A phenylalanine on a helix of the target, the endoribonuclease YbeY from Leptolinea, marks this binding site. The binder, a nanobody of 116 residues, gathers aromatic and aliphatic side chains around that ring and reaches across the neighboring strands. All structures and binding effects here are computed estimates, and none has been checked by experiment.

The target sequence: MTLSCIRHIAKSSLSTTQTDGDVSIIFTNNTEIHNLNRDFRDVDAPTDVLSFPSDEVDPDSGVRYLGDIVISVEKAATQAKIAGKPLFDEISMLIVHGCLHLAGFDHSSDEQRDEMKKLQESILANLGIKNYSWPEEI

The starting nanobody: EVQLVESGGGQVETGGSLRLSCQASGSTLSVYLYAWFRQRPGKEREFVATIFSIRDSTTYGSSVKGRFTISRDNAKSTVYLQMNSLKPEDTAVYYCYAWQEGSRSWGQGTQVTVSS

A model of the two together, with the target as the first chain:
Amino acid sequence: MTLSCIRHIAKSSLSTTQTDGDVSIIFTNNTEIHNLNRDFRDVDAPTDVLSFPSDEVDPDSGVRYLGDIVISVEKAATQAKIAGKPLFDEISMLIVHGCLHLAGFDHSSDEQRDEMKKLQESILANLGIKNYSWPEEI
Amino acid sequence: EVQLVESGGGQVETGGSLRLSCQASGSTLSVYLYAWFRQRPGKEREFVATIFSIRDSTTYGSSVKGRFTISRDNAKSTVYLQMNSLKPEDTAVYYCYAWQEGSRSWGQGTQVTVSS
Repeated sequence: MTLSCIRHIAKSSLSTTQTDGDVSIIFTNNTEIHNLNRDFRDVDAPTDVLSFPSDEVDPDSGVRYLGDIVISVEKAATQAKIAGKPLFDEISMLIVHGCLHLAGFDHSSDEQRDEMKKLQESILANLGIKNYSWPEEI
Repeated sequence: EVQLVESGGGQVETGGSLRLSCQASGSTLSVYLYAWFRQRPGKEREFVATIFSIRDSTTYGSSVKGRFTISRDNAKSTVYLQMNSLKPEDTAVYYCYAWQEGSRSWGQGTQVTVSS
């Protein structure tokens, strides 16, 4: 997956939610993301994606910085293999999911989960991605 | 691996200010983020603030947002926590934290005591 693809997926997610700003994405493994999930979220389990929201403006460019997204490529590869879909599609879905969290969406309730799911499906469809599912850690 | 040493703790009156420092040494160029956590008396350790190394983007716990500022000085390999408008509820041991590929590190902690 190229940097150009990552930018396109993130931009599509943010524009669909009418959210303006930049994001950064860090790719890691199950062990590292497990440690972060425990340390920052008090959840002693691996996850596929974590979001760290921020609200800062680059003083030189004026661009908002929305935060950082951490994705386990190892978890994504396992999920893609189980679902019988390309790794590219799985990572794209995780980027969309992380961007929606930075945009203020959340899935704590059934109503919030349904709204977020519909947005993910719409964004992925516009990106030409048809084989998608919710992240394991919904 | 990174080693972290906190300093700057002490006693201060309600409404006062303190600045904590965290000196990082070792393989600091590979650090993804630094953070401050705290452990209040009788409570579990809790997140206070983070700073990501790429863009110095910051995130704050809700109880400290607007009062605390995390920053860093790359030339000195030092992370700071500026604590303003301190309250008795801010009394805790404050821990520096670093995450890098393959490891995470904690400092030994520094005590902050806010008197009424």

Residues are numbered sequentially along each chain, not by an antibody scheme. The helix runs from the target's Glu32 to that phenylalanine, Phe40, and mostly faces CDR3 and the framework, with help from CDR1. The strands carry Asp22, Ile26, Phe52, Tyr65 and Asp68, and mostly face CDR2. Each design mutates the parent, meaning the best design so far, and is compared with it.

We begin in CDR2 with S57A and T59S. The binder's Ser57 lies against the target's Tyr65 and hydrogen-bonds to Asp68, while its Thr59 hydrogen-bonds to the backbone of the target's Pro53. This design's predicted grip on the target is looser than before. Ala57 still meets Tyr65 but has no hydroxyl for Asp68, and Ser59 keeps the backbone bond. We cannot tell which mutation is responsible, so both are set aside.

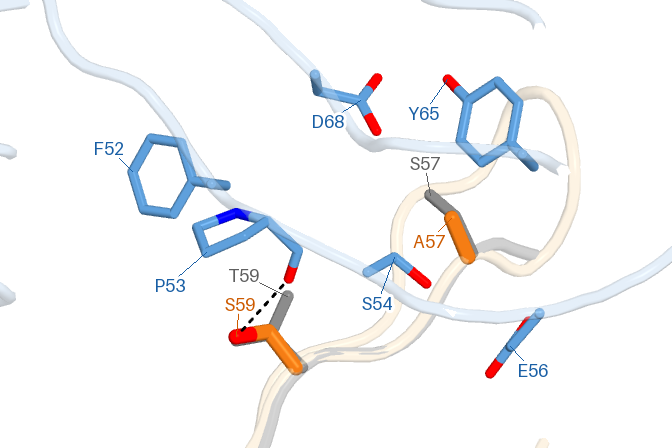
S57A and T59S near the target's Pro53, Tyr65 and Asp68, with old side chains gray, new ones orange and target residues blue. In every panel, a dashed line is a polar contact in that particular model; the discussion ignores those that don't recur across predictions.

Next come R55S in CDR2 and R104G in CDR3. The binder's Arg55 forms a salt bridge with the target's Asp22 and rests on Tyr65. Its Arg104 hydrogen-bonds to the target's Asn35 and pairs with Asp39, close to the like charge of Arg38. Together the mutations are a large predicted loss for binding. The model finds no reliable placement for the nanobody. Removing positive partners for two aspartates is a plausible cause, though their shares are unknown.

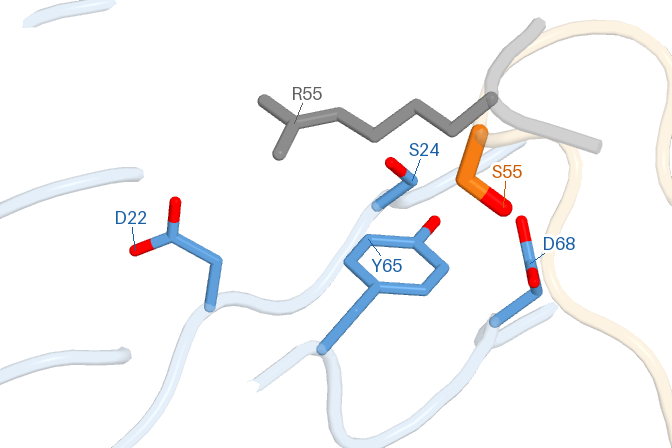
R55S overlaid on the parent's pose, beside the target's Asp22, Tyr65 and Asp68.

Now pair R55S with Q100L in CDR3, where the binder's Gln100 only grazes the target's Glu32. By the model's reckoning, this design is a much weaker binder than the parent. Again its position on the target is uncertain. Suspicion falls on the shared mutation, since the glutamine has so little contact to lose.

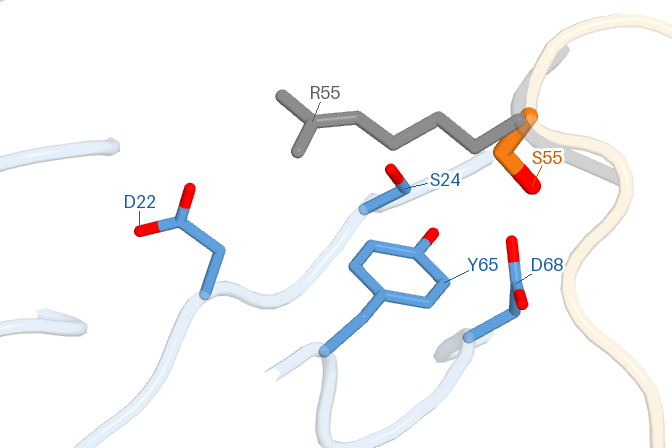
R55S on the parent's pose, with the target's Asp22, Ser24 and Tyr65.

Take R55S alone, replacing the arginine that spans the target's Asp22 and Tyr65. The computed result is a binder likely far looser than the parent, with no dependable bound arrangement. This mutation is therefore enough to account for both preceding outcomes. Arginine offers a positive tip for a carboxylate and a long stem for an aromatic ring, and serine presumably cannot replace that combination.

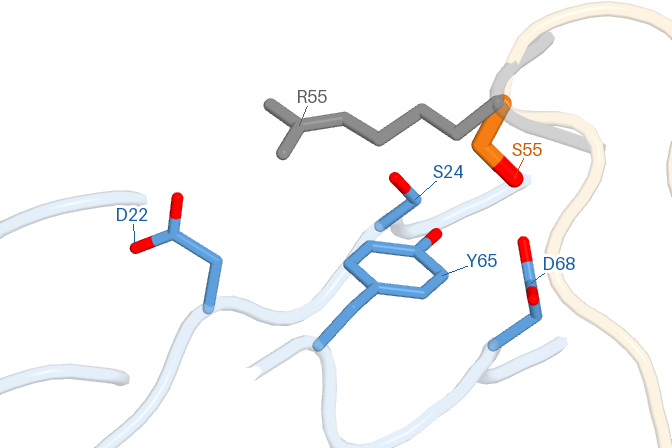
The single mutation R55S superimposed on the parent's pose, near the target's Asp22 and Tyr65.

S57G removes the CDR2 side chain that touches the target's Tyr65 and bonds to Asp68. Frankly, in the model this mutant looks like an improvement. Gly57 only brushes the target's Ser54, Glu56 and Tyr65, but the binder's Arg55 picks up a salt bridge with the target's Asp58. Glycine permits backbone angles that serine and alanine disfavor, which may let the loop settle better. Evidently the bond to Asp68 is dispensable. This design becomes the parent.

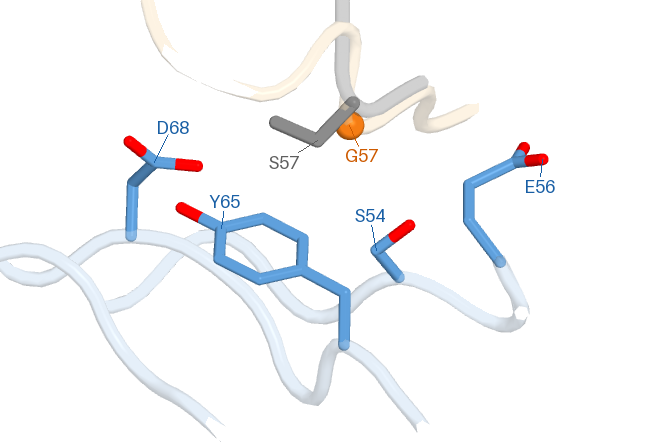
S57G among the target's Ser54, Glu56, Tyr65 and Asp68.

R104D reverses the charge of the CDR3 residue that lies on the target's Asn35, pairs with Asp39 and sits near Arg38. Predicted binding after this mutation is sharply reduced. No convincing complex emerges. An aspartate might seem a good partner for Arg38, but losing the salt bridge and facing Asp39 with a like charge probably matter more.

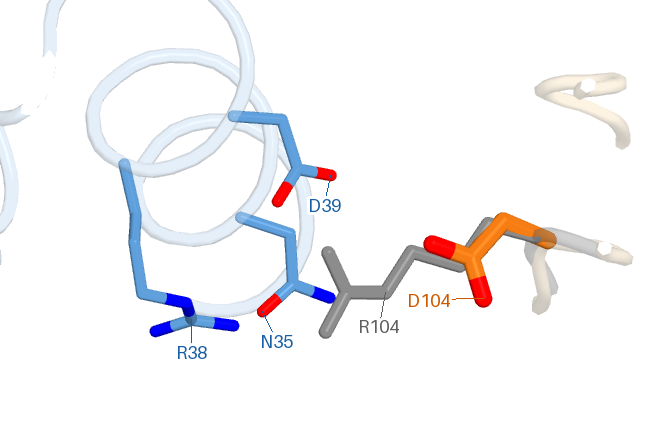
R104D laid onto the parent's pose, by the target's Asn35, Arg38 and Asp39.

In CDR1, Y32S shortens a tyrosine that leans on the target's Ile26. The design's modeled grip is far looser than before, and its docking is unresolved. A broad ring can shield a branched hydrocarbon side chain from water, whereas a small, polar serine probably leaves it uncovered.

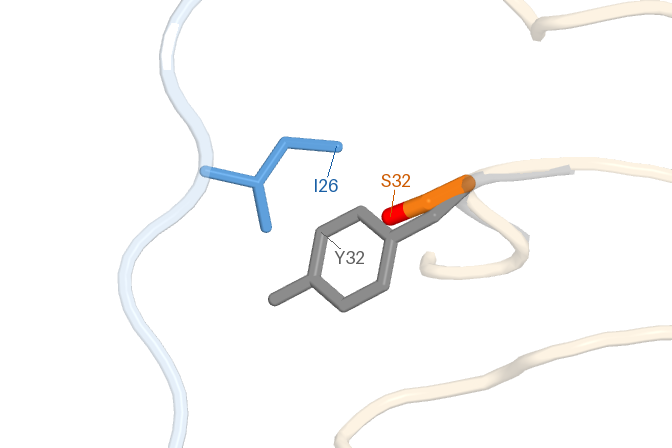
Y32S placed on the parent's pose, next to the target's Ile26.

Y97L changes a CDR3 tyrosine that hydrogen-bonds to the target's Asp39 and presses against both Asp39 and Phe40. The mutation is a large loss for predicted binding. The model cannot seat this design with confidence. Leucine remains hydrophobic but lacks both the hydroxyl and the flat ring, and either could be what this spot requires.

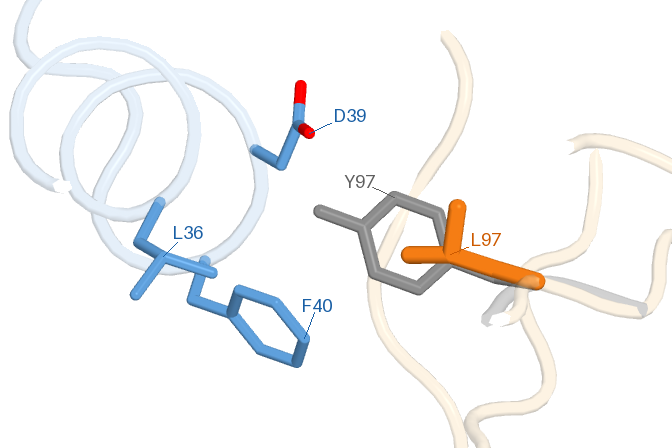
Y97L overlaid on the parent's pose, facing the target's Leu36, Asp39 and Phe40.

T50I and F52I arrive together in CDR2. The binder's Thr50 scarcely reaches the target's Phe40, while its Phe52 nestles against the target's Ile26, Phe52 and Asp68. The model rates this design a much weaker binder than the parent. There is no trustworthy pose to inspect. Losing a well-packed ring is the tempting explanation, but neither mutation is tested alone.

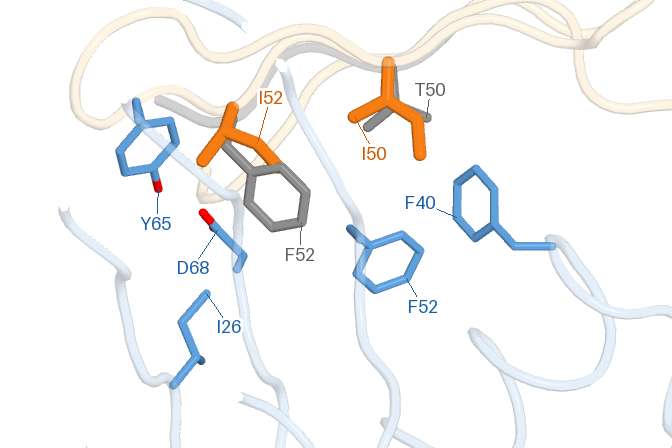
T50I and F52I with the target's Ile26, Phe40, Phe52 and Asp68.

Consider T58K, also in CDR2. The binder's Thr58 hydrogen-bonds to the target's Glu56 and, through its backbone, to Ser54. The calculation returns a binder likely tighter than the parent. Lys58 keeps the backbone bond, lies along Glu56 and forms a salt bridge with it. A flexible, positive side chain seems well suited to this acidic stretch. The new parent carries S57G and T58K.

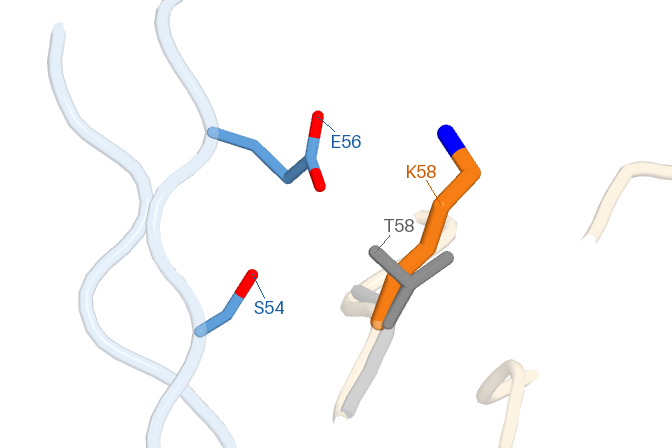
T58K beside the target's Ser54 and Glu56.

On this background, R55S is combined with E101G in CDR3. The binder's Arg55 still engages the target's Asp22 and Tyr65, and its Glu101 makes only glancing contact with Glu32. In the model, this mutant looks like a long step backward. This time there is a pose: Ser55 hydrogen-bonds to the target's Tyr65 and Asp68, but the Asp22 salt bridge is gone. Gly101 skims the target's Thr28, Asn29 and Glu32. As earlier, serine seems a poor substitute for the arginine, although E101G may contribute.

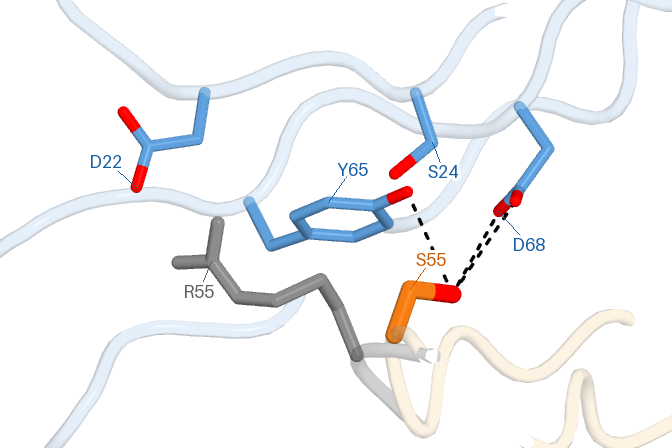
R55S among the target's Asp22, Ser24, Tyr65 and Asp68.

R104S puts a small, neutral residue in place of the CDR3 arginine that meets the target's Asn35 and Asp39. Binding to the target is predicted to be reduced. Ser104 still touches Asn35, but the salt bridge disappears. Nearby, the binder's Trp106 moves against Asp39, and its Trp99 loses the target's Ile26 and shifts its hydrogen bond to the backbone of Glu32. The penalty is milder than with aspartate, which suggests that Asp39 favors a positive partner and tolerates a negative one least.

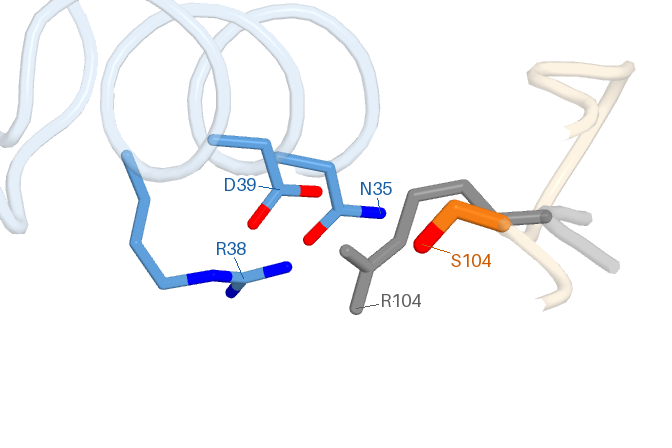
R104S near the target's Asn35, Arg38 and Asp39.

Now take L29S in CDR1 with T50L in CDR2. The binder's Leu29 has no lasting contact with the target, and in the current parent its Thr50 rests against the target's Phe40. This design's computed grip is tighter than before. Ser29 stays off the interface, while Leu50 touches both Phe40 and Phe52 of the target. Filling the space between those rings is a plausible benefit, though we cannot separate it from an indirect effect of L29S. Both mutations join the parent.

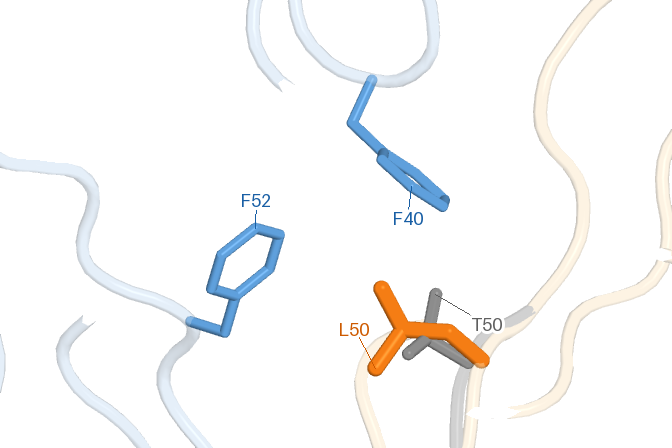
T50L with the target's Phe40 and Phe52.

E101G is tried alone, at a CDR3 position that now has no persistent target contact. It is a predicted loss for binding. Gly101 makes no stable contact either, so the contacts do not explain the result. Glycine may make this loop too flexible, but that is conjecture.

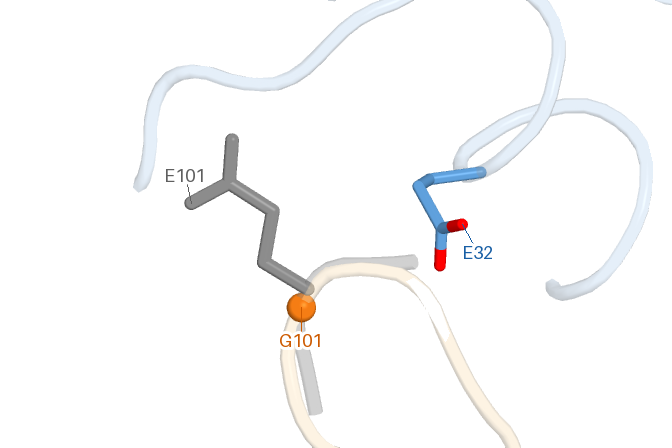
E101G near the target's Glu32.

D56G removes a CDR2 aspartate that has no regular partner on the target. By the model's estimate, this design is about as good a binder as the parent. Gly56 lightly touches the target's Glu56. Elsewhere the binder's Trp99 regains a contact with the target's Val70, and its Ile54 loses one with Ile26. These small shifts may cancel, and the parent stays.

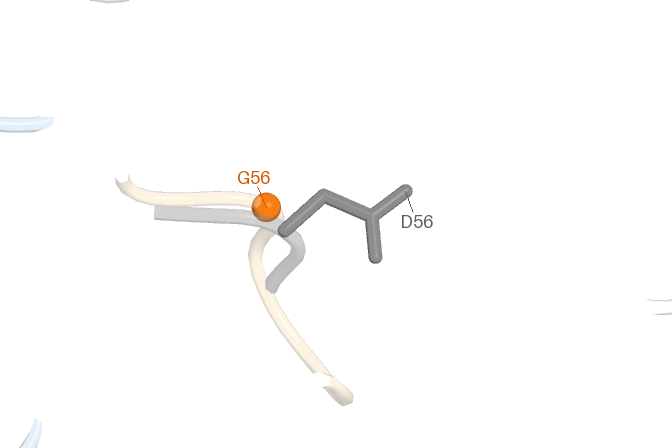
D56G, with no target residue close enough to be drawn.

S103Y enlarges a CDR3 serine that just skirts the target's Glu32. The prediction is a binder likely on par with the parent. Tyr103 comes no closer to a real contact, so the ring apparently finds no surface to cover. The mutation is not kept.

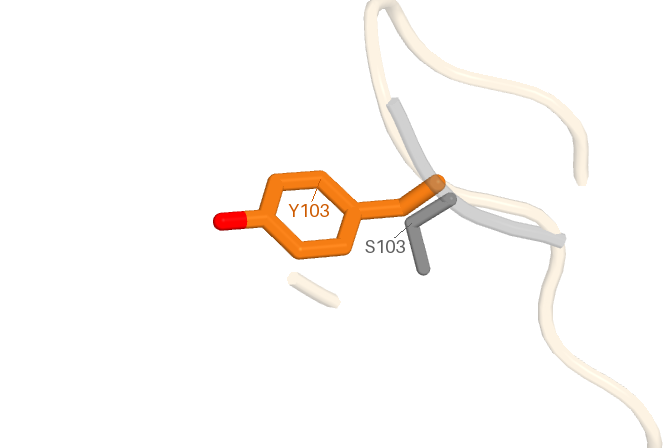
S103Y, with no target residue within drawing range.

The best design overall carries L29S, T50L, S57G and T58K. It is predicted to bind far better than the starting nanobody, with a confidently modeled interface.

Its sequence: EVQLVESGGGQVETGGSLRLSCQASGSTSSVYLYAWFRQRPGKEREFVALIFSIRDGKTYGSSVKGRFTISRDNAKSTVYLQMNSLKPEDTAVYYCYAWQEGSRSWGQGTQVTVSS

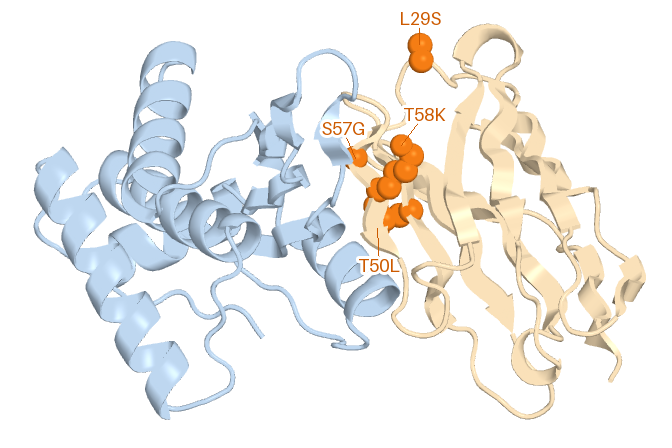
The final complex, with the target pale blue, the binder pale orange and side chains that differ from the start as orange spheres.

What does this target want? The predictions favor hydrophobic cover for its Phe40, Phe52 and Ile26. The binder's Leu33, Ala35, Phe37, Phe47, Leu50 and Tyr97 surround Phe40, while its Tyr32, Phe52, Ile54 and Trp99 gather over Ile26. Single mutations support keeping tyrosine at binder positions 32 and 97. The evidence for its Leu50 and Phe52 comes only from paired mutations, and Trp99, which also bonds to the target's Glu32, is never varied.

Around this core, the predictions favor positive side chains facing the target's acids: Arg55 for Asp22 and Arg104 for Asp39. Lysine is preferred to threonine at binder position 58, although the final model retains only its backbone bond to the target's Ser54, so the salt bridge with Glu56 may be intermittent. Glycine suits binder position 57 but not 101, and the changes tried at 56 and 103 make little difference. Above all, the predictions argue against shortening either arginine, placing a negative charge opposite Asp39, or trading the contacting aromatic rings for smaller side chains.